Side-chain changes in a minibinder against a phage-related tail protein

The binder covered a largely helical surface on a phage-related tail protein from Pseudomonadota. Leucines, valines and alanines made much of it hydrophobic, with glutamines and acidic residues among them and a loop near the N-terminus along one edge. Structures and binding changes alike came from computation, and none was measured in the lab.

The target sequence: MTPTFSPAIPLDQPIARGEQTITDLKVRKPGAGELRGLKLTDVLQLDVTALATLLPRISSPTLTTADVNAMDPADLLAVGQEVQVFFLPKAQREADFPTA

The starting binder, 86 residues long: SGFKRRFRKLLEFVRDNFDELAKRMKVKDVEKAREGVEELLRIVDRVPAAEIYEKLSKEYSIEFNMLLPYGLYRYHAAQEEWERRR

The binder met this surface mainly through its first, third and fourth helices. Each variant was built on the running best, initially the starting design, and compared with it.

R24T/Y70N changed binder Arg24, which lay against the target's Phe97 and hydrogen-bonded through its backbone to Gln92, and binder Tyr70, which covered the target's Leu88 and Gln92. Predicted affinity decreased. Thr24 kept the backbone bond but lost the target's Phe97, and Asn70 reached only Leu88. The shorter side chains probably buried too little surface.

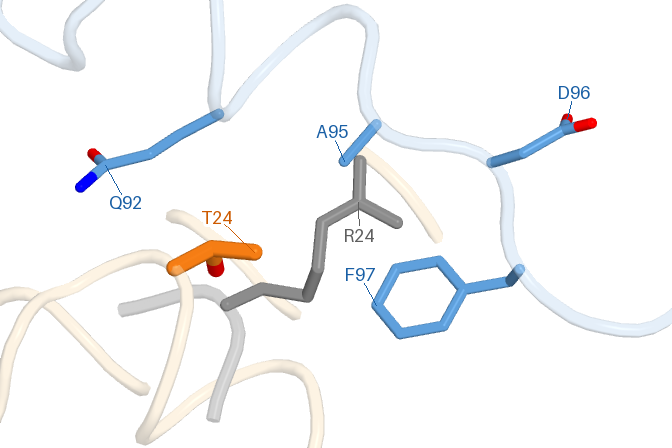
R24T near the target's Gln92 and Phe97, with the old side chain gray, the new one orange and target residues blue. Only one of the repeated predictions is pictured each time, with dashes for its possible hydrogen bonds; the description keeps to bonds found in a majority of the models.

I62H/H76R replaced binder Ile62, which rested on the target's Thr41 and Gln45, and binder His76, which grazed the target's Pro7 and Glu82. The pair improved the modelled grip and became the running best. His62 moved onto the target's Leu44, while Arg76 lay against Pro7 and formed a salt bridge with Glu82. Arginine's reach and dependable positive charge plausibly suited that acidic site, though neither mutation was tried alone.

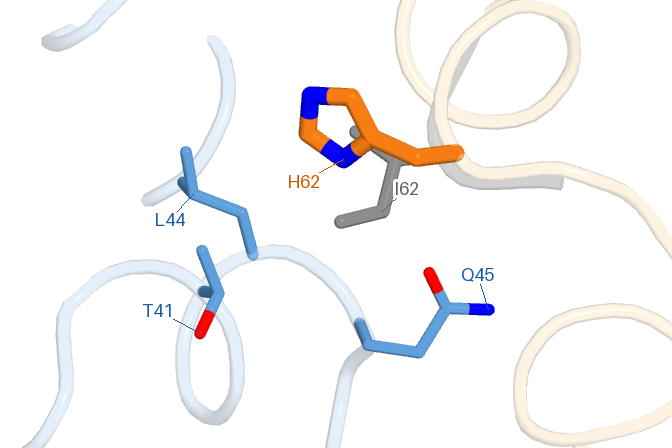
I62H beside the target's Thr41, Leu44 and Gln45.

Y60S/H62L altered binder Tyr60, whose backbone bonded to the target's Gln45, and His62, the binder's contact with target Leu44. It made no appreciable difference to predicted binding and was not kept. Ser60 only brushed the target's Gln45, but Leu62 touched both Leu44 and Gln45, perhaps offsetting the lost bond.

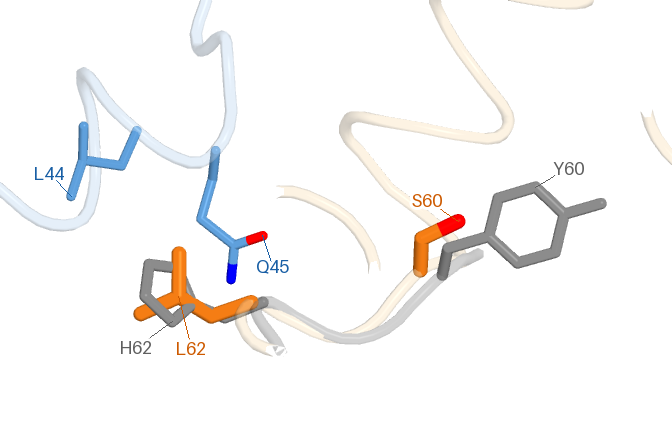
H62L and Y60S with the target's Leu44 and Gln45.

F3L/E20L changed binder Phe3, which sat on the target's Ala74, Leu77 and Ala78 with a backbone bond to Asp12, and binder Glu20, which touched target Pro98. The model suggested a looser binder. Leu3 kept the bond but traded the target's Leu77 for Asp12 and Asp75, and Leu20 made no lasting contact. Binder Arg6 also stopped resting against target Pro10. Leucine may have filled the hydrophobic patch less well than the ring.

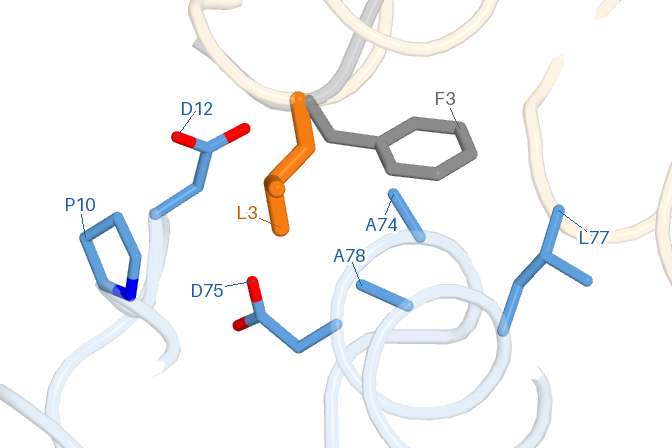
F3L among the target's Asp12, Ala74, Asp75, Leu77 and Ala78.

In S57T/P69V, the outgoing serine had a backbone bond to the target's Gln45, and the proline lay against its Gln84 and Val85. The variant was predicted to perform like the running best, which stayed. Thr57 exchanged its bond for contact with target Leu46. Val69 added target Leu88, while binder Met66 lost target Gln84, so gains and losses may have cancelled.

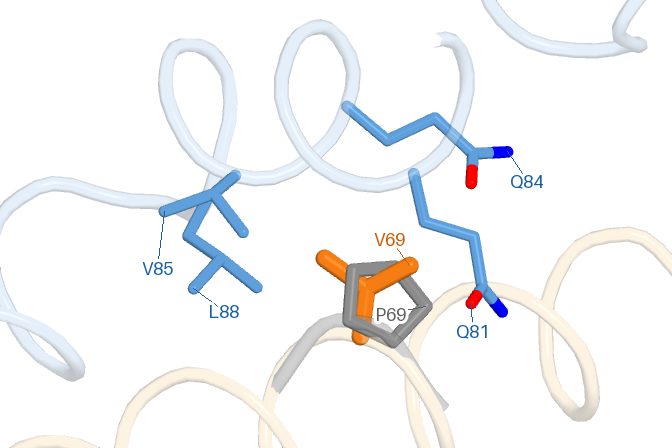
P69V facing the target's Gln84, Val85 and Leu88.

N65T/P69M changed the same proline along with binder Asn65, which skimmed the target's Gln45 and Gln84. This variant's computed binding was weaker. Thr65 remained marginal and Met69 reached target Leu88, but binder Met66 lost that leucine and His62 lost target Leu44. A long side chain at position 69 may have crowded its neighbours on the fourth helix.

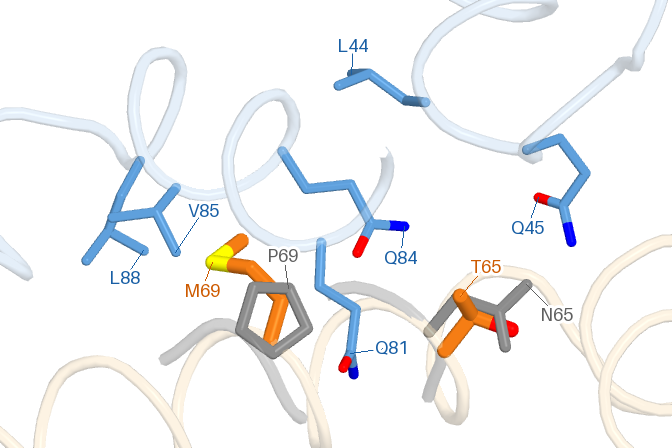
P69M and N65T with the target's Leu44, Gln45, Gln84, Val85 and Leu88.

F7L/L68F exchanged two binder residues that each just reached the target's Gln81. Predicted affinity fell. Leu7 had no stable target contact, and Phe68 was as peripheral as the leucine before it. These small contact changes did not explain the loss.

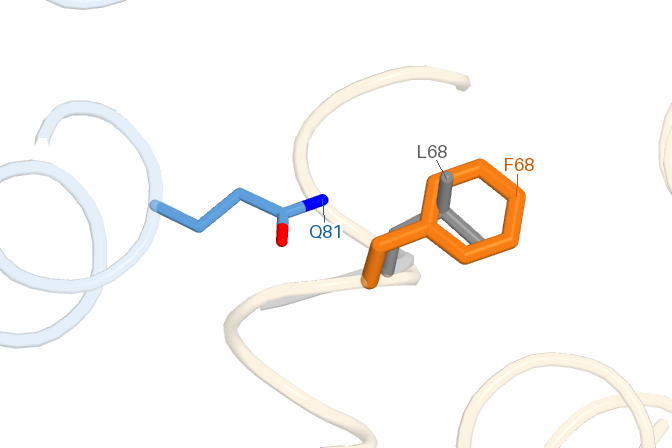
L68F near the target's Gln81.

F3K/S57Y took binder Phe3 from its patch on the target's Ala74, Leu77 and Ala78, and replaced binder Ser57, backbone-bonded to target Gln45. It loosened the modelled grip severely. Lys3 formed salt bridges with the target's Asp12 and Asp75 but left Leu77, and Tyr57 added a hydrogen bond to target Asp47. Polar contacts must pay for the water they displace, and these may have repaid too little. The bulk of Tyr57 could also have contributed.

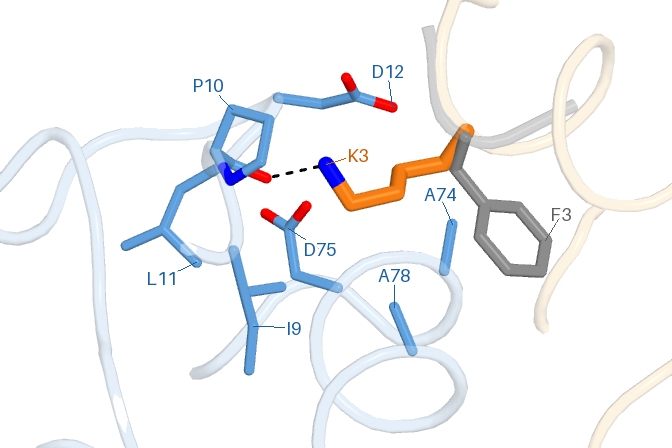
F3K with the target's Pro10, Asp12, Ala74, Asp75 and Ala78.

R6E/H62R changed binder Arg6, which lay along the target's Pro10 and bonded to its backbone, and binder His62, on target Leu44. It made predicted binding weaker. Glu6 lost contact, and Arg62 touched target Thr41 in place of Leu44. Either loss could have mattered, and glutamate cannot normally donate a hydrogen bond to a backbone carbonyl as arginine can.

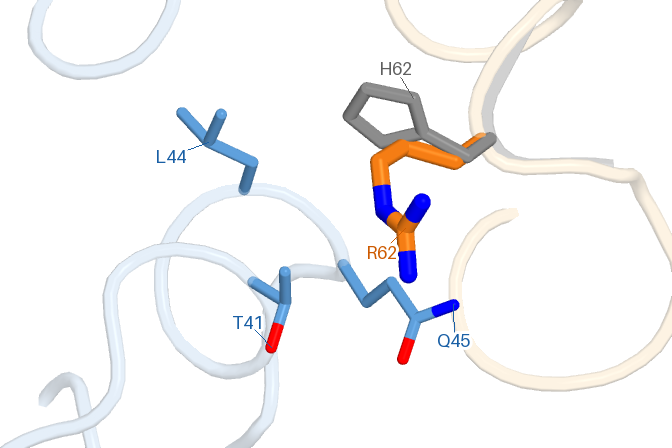
H62R beside the target's Thr41, Leu44 and Gln45.

I52L/P69A changed binder Ile52, at the fringe of target Leu77, and binder Pro69, against the target's Gln84 and Val85. The model suggested a tighter binder, and this became the running best. Both new residues kept the old contacts. Elsewhere, binder Asn65 gained a hydrogen bond to target Gln84, Leu72 regained target Gln81, and Met25 regained target Leu88. Proline disrupts a helix's backbone hydrogen bonding, so alanine may have let the fourth helix settle without adding bulk.

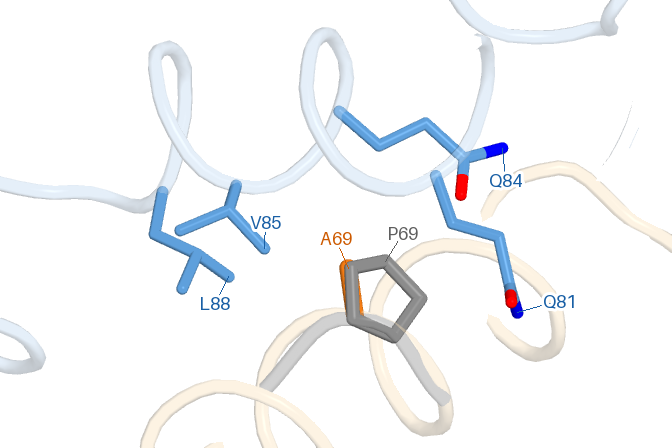
P69A facing the target's Gln81, Gln84, Val85 and Leu88.

L52I/R74E reversed the mutation at the fringe of target Leu77 and replaced binder Arg74, by then without a consistent target contact. In the prediction it matched the running best, and it was not kept. Ile52 stayed marginal, and Glu74 touched target Phe97. This hinted that Ala69 mattered more than Leu52, although R74E clouded the comparison.

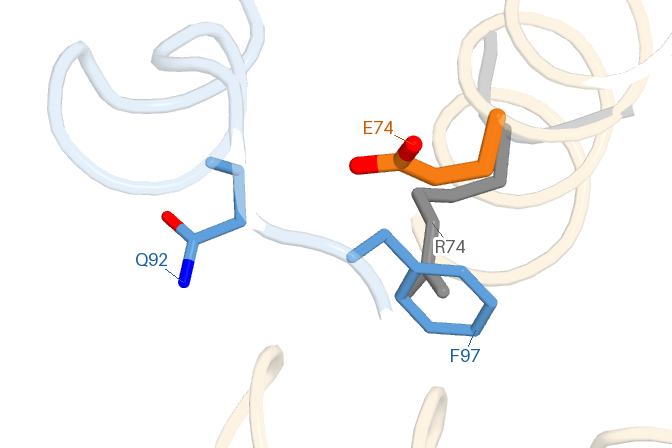
R74E near the target's Gln92 and Phe97.

L56R/Y70W changed binder Leu56, which touched target Leu77 and bonded through its backbone to Gln45, and binder Tyr70, over the target's Leu88 and Gln92. Computed binding was weaker than that of the running best. Trp70 kept the tyrosine's partners. Arg56 hydrogen-bonded to the target's Gln81 and Gln84, but the backbone bond disappeared, as did binder Asn65's bond to Gln84. The arginine may have displaced a useful contact while placing a charge beside a hydrophobic patch.

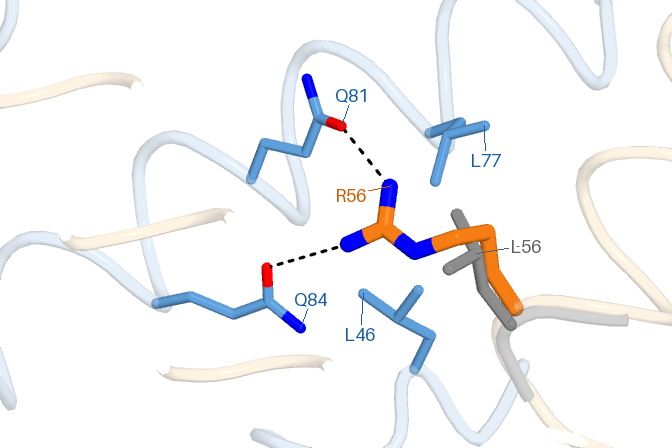
L56R with the target's Leu46, Leu77, Gln81 and Gln84.

G2S/H62V altered binder Gly2, which grazed target Asp12, and binder His62, on target Leu44. Predicted affinity was maintained, and the running best stood. Ser2 remained peripheral. Val62 touched the target's Leu44 and Gln45 and added a backbone bond to the latter, suggesting that this site accepted a small aliphatic residue about as readily as histidine.

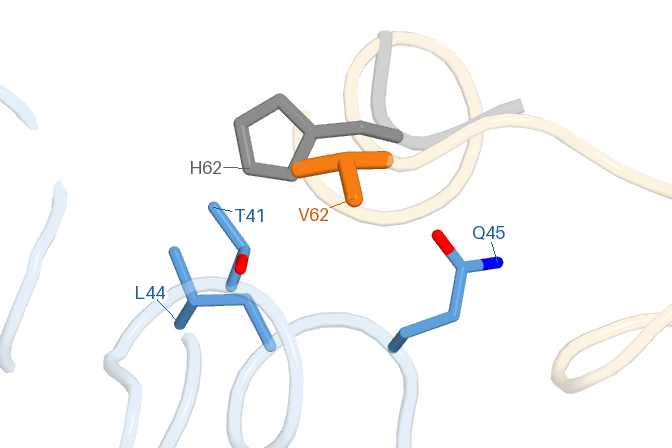
H62V beside the target's Thr41, Leu44 and Gln45.

K23E/H62I reversed the charge of binder Lys23, which had no regular target partner, and restored isoleucine in place of the histidine on target Leu44. It left the modelled grip unchanged and was not adopted. Glu23 stayed off the interface, while Ile62 touched the target's Thr41, Leu44 and Gln45. That pointed to Arg76 as the likelier source of the earlier gain, without isolating it.

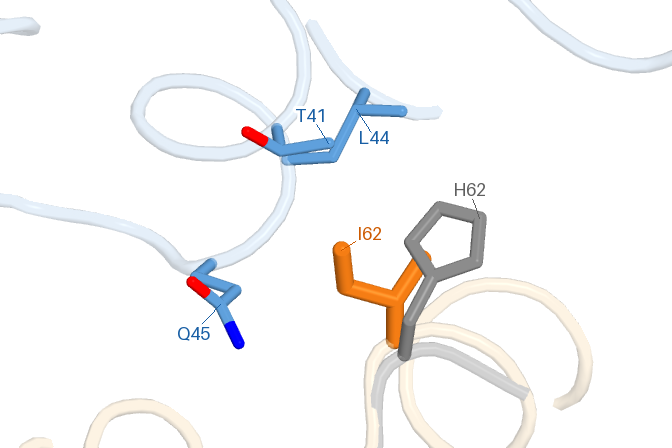
H62I beside the target's Thr41, Leu44 and Gln45.

F3N/L52F changed two binder residues at target Leu77, Phe3 lying against it and Leu52 just reaching it. Predicted binding was no different, so neither was carried forward. Asn3 left that leucine but hydrogen-bonded to the target's Asp75 and the backbone of Pro10, while Phe52 and binder Phe7 closed against Leu77. The new ring or the new bonds may have compensated. Phe7 alone seemed insufficient, since it had made the same contact in the F3L and F3K variants.

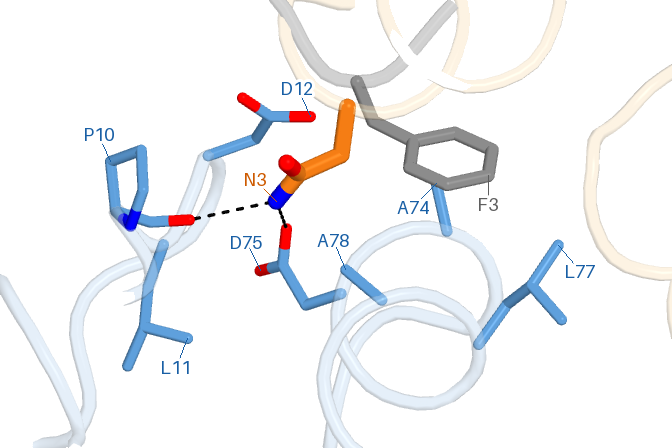
F3N among the target's Pro10, Asp12, Ala74, Asp75, Leu77 and Ala78.

F3I/N65Q replaced binder Phe3, on the target's Ala74, Leu77 and Ala78, and lengthened binder Asn65, bonded to target Gln84. The model suggested a looser binder. Gln65 kept its bond, but Ile3 lost target Leu77, and binder Leu56 lost its backbone bond to target Gln45. As with leucine, an aliphatic residue at position 3 seemed an incomplete substitute for the ring.

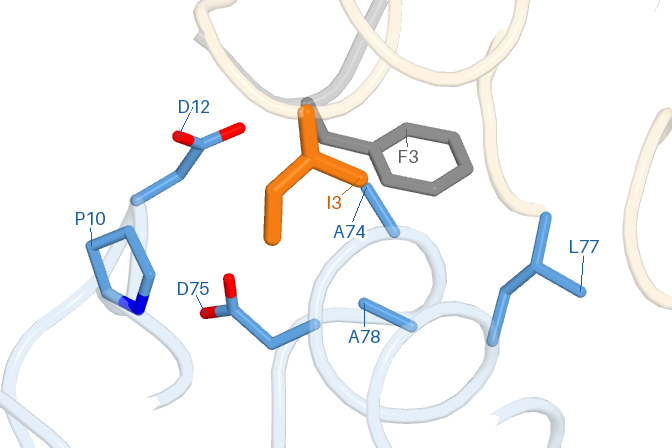
F3I among the target's Asp12, Ala74, Asp75, Leu77 and Ala78.

E20T/A50Q changed binder Glu20, by then clear of the target, and binder Ala50, which touched target Pro73. The variant was predicted to perform like the running best and was not kept. Thr20 found no partner and Gln50 retained the proline contact, so both positions appeared tolerant.

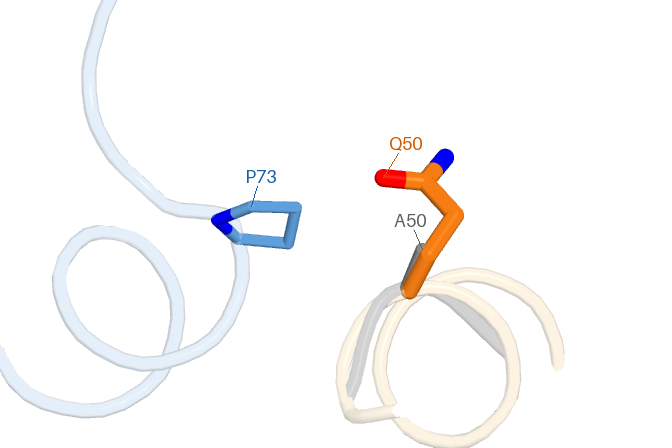
A50Q next to the target's Pro73.

The overall best design carried I52L/I62H/P69A/H76R. It had a confidently modelled interface and was predicted to bind far better than the starting design.

Its sequence: SGFKRRFRKLLEFVRDNFDELAKRMKVKDVEKAREGVEELLRIVDRVPAAELYEKLSKEYSHEFNMLLAYGLYRYRAAQEEWERRR

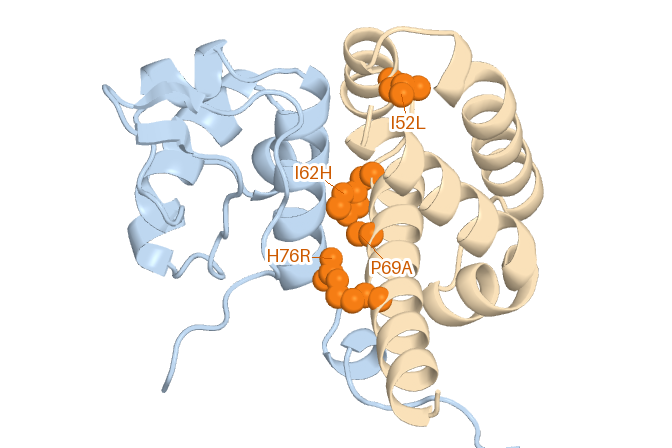
The final complex, with the target pale blue, the binder pale orange and side chains that differ from the start as orange spheres.

The predictions favored hydrophobic cover over the target's leucines. Binder Phe3 covered the target's Ala74, Leu77 and Ala78, and Leu56 also met Leu77. Binder Tyr53, never mutated, spanned the target's Leu46, Val48, Leu76 and Leu77. Binder Met25, Met66, Tyr70 and Tyr73 surrounded target Leu88. On the fourth helix, the favored combination was a small, helix-forming alanine at 69 against target Gln84 and Val85, Asn65 bonded to Gln84, and Arg76 paired with target Glu82. Binder Arg6 lay along target Pro10, and position 62 accepted histidine, leucine, valine or isoleucine near target Leu44.

Because mutations came in pairs, the warnings were tentative. The predictions argued against positive charge at binder positions 3, 56 and 62, glutamate at 6, methionine at 69, and asparagine or tryptophan at 70. Losing Phe3 was tolerated only when asparagine replaced it and another ring arrived at 52. Extra contacts alone were a poor guide, and the model favored polar bonds that left the existing hydrophobic cover largely in place.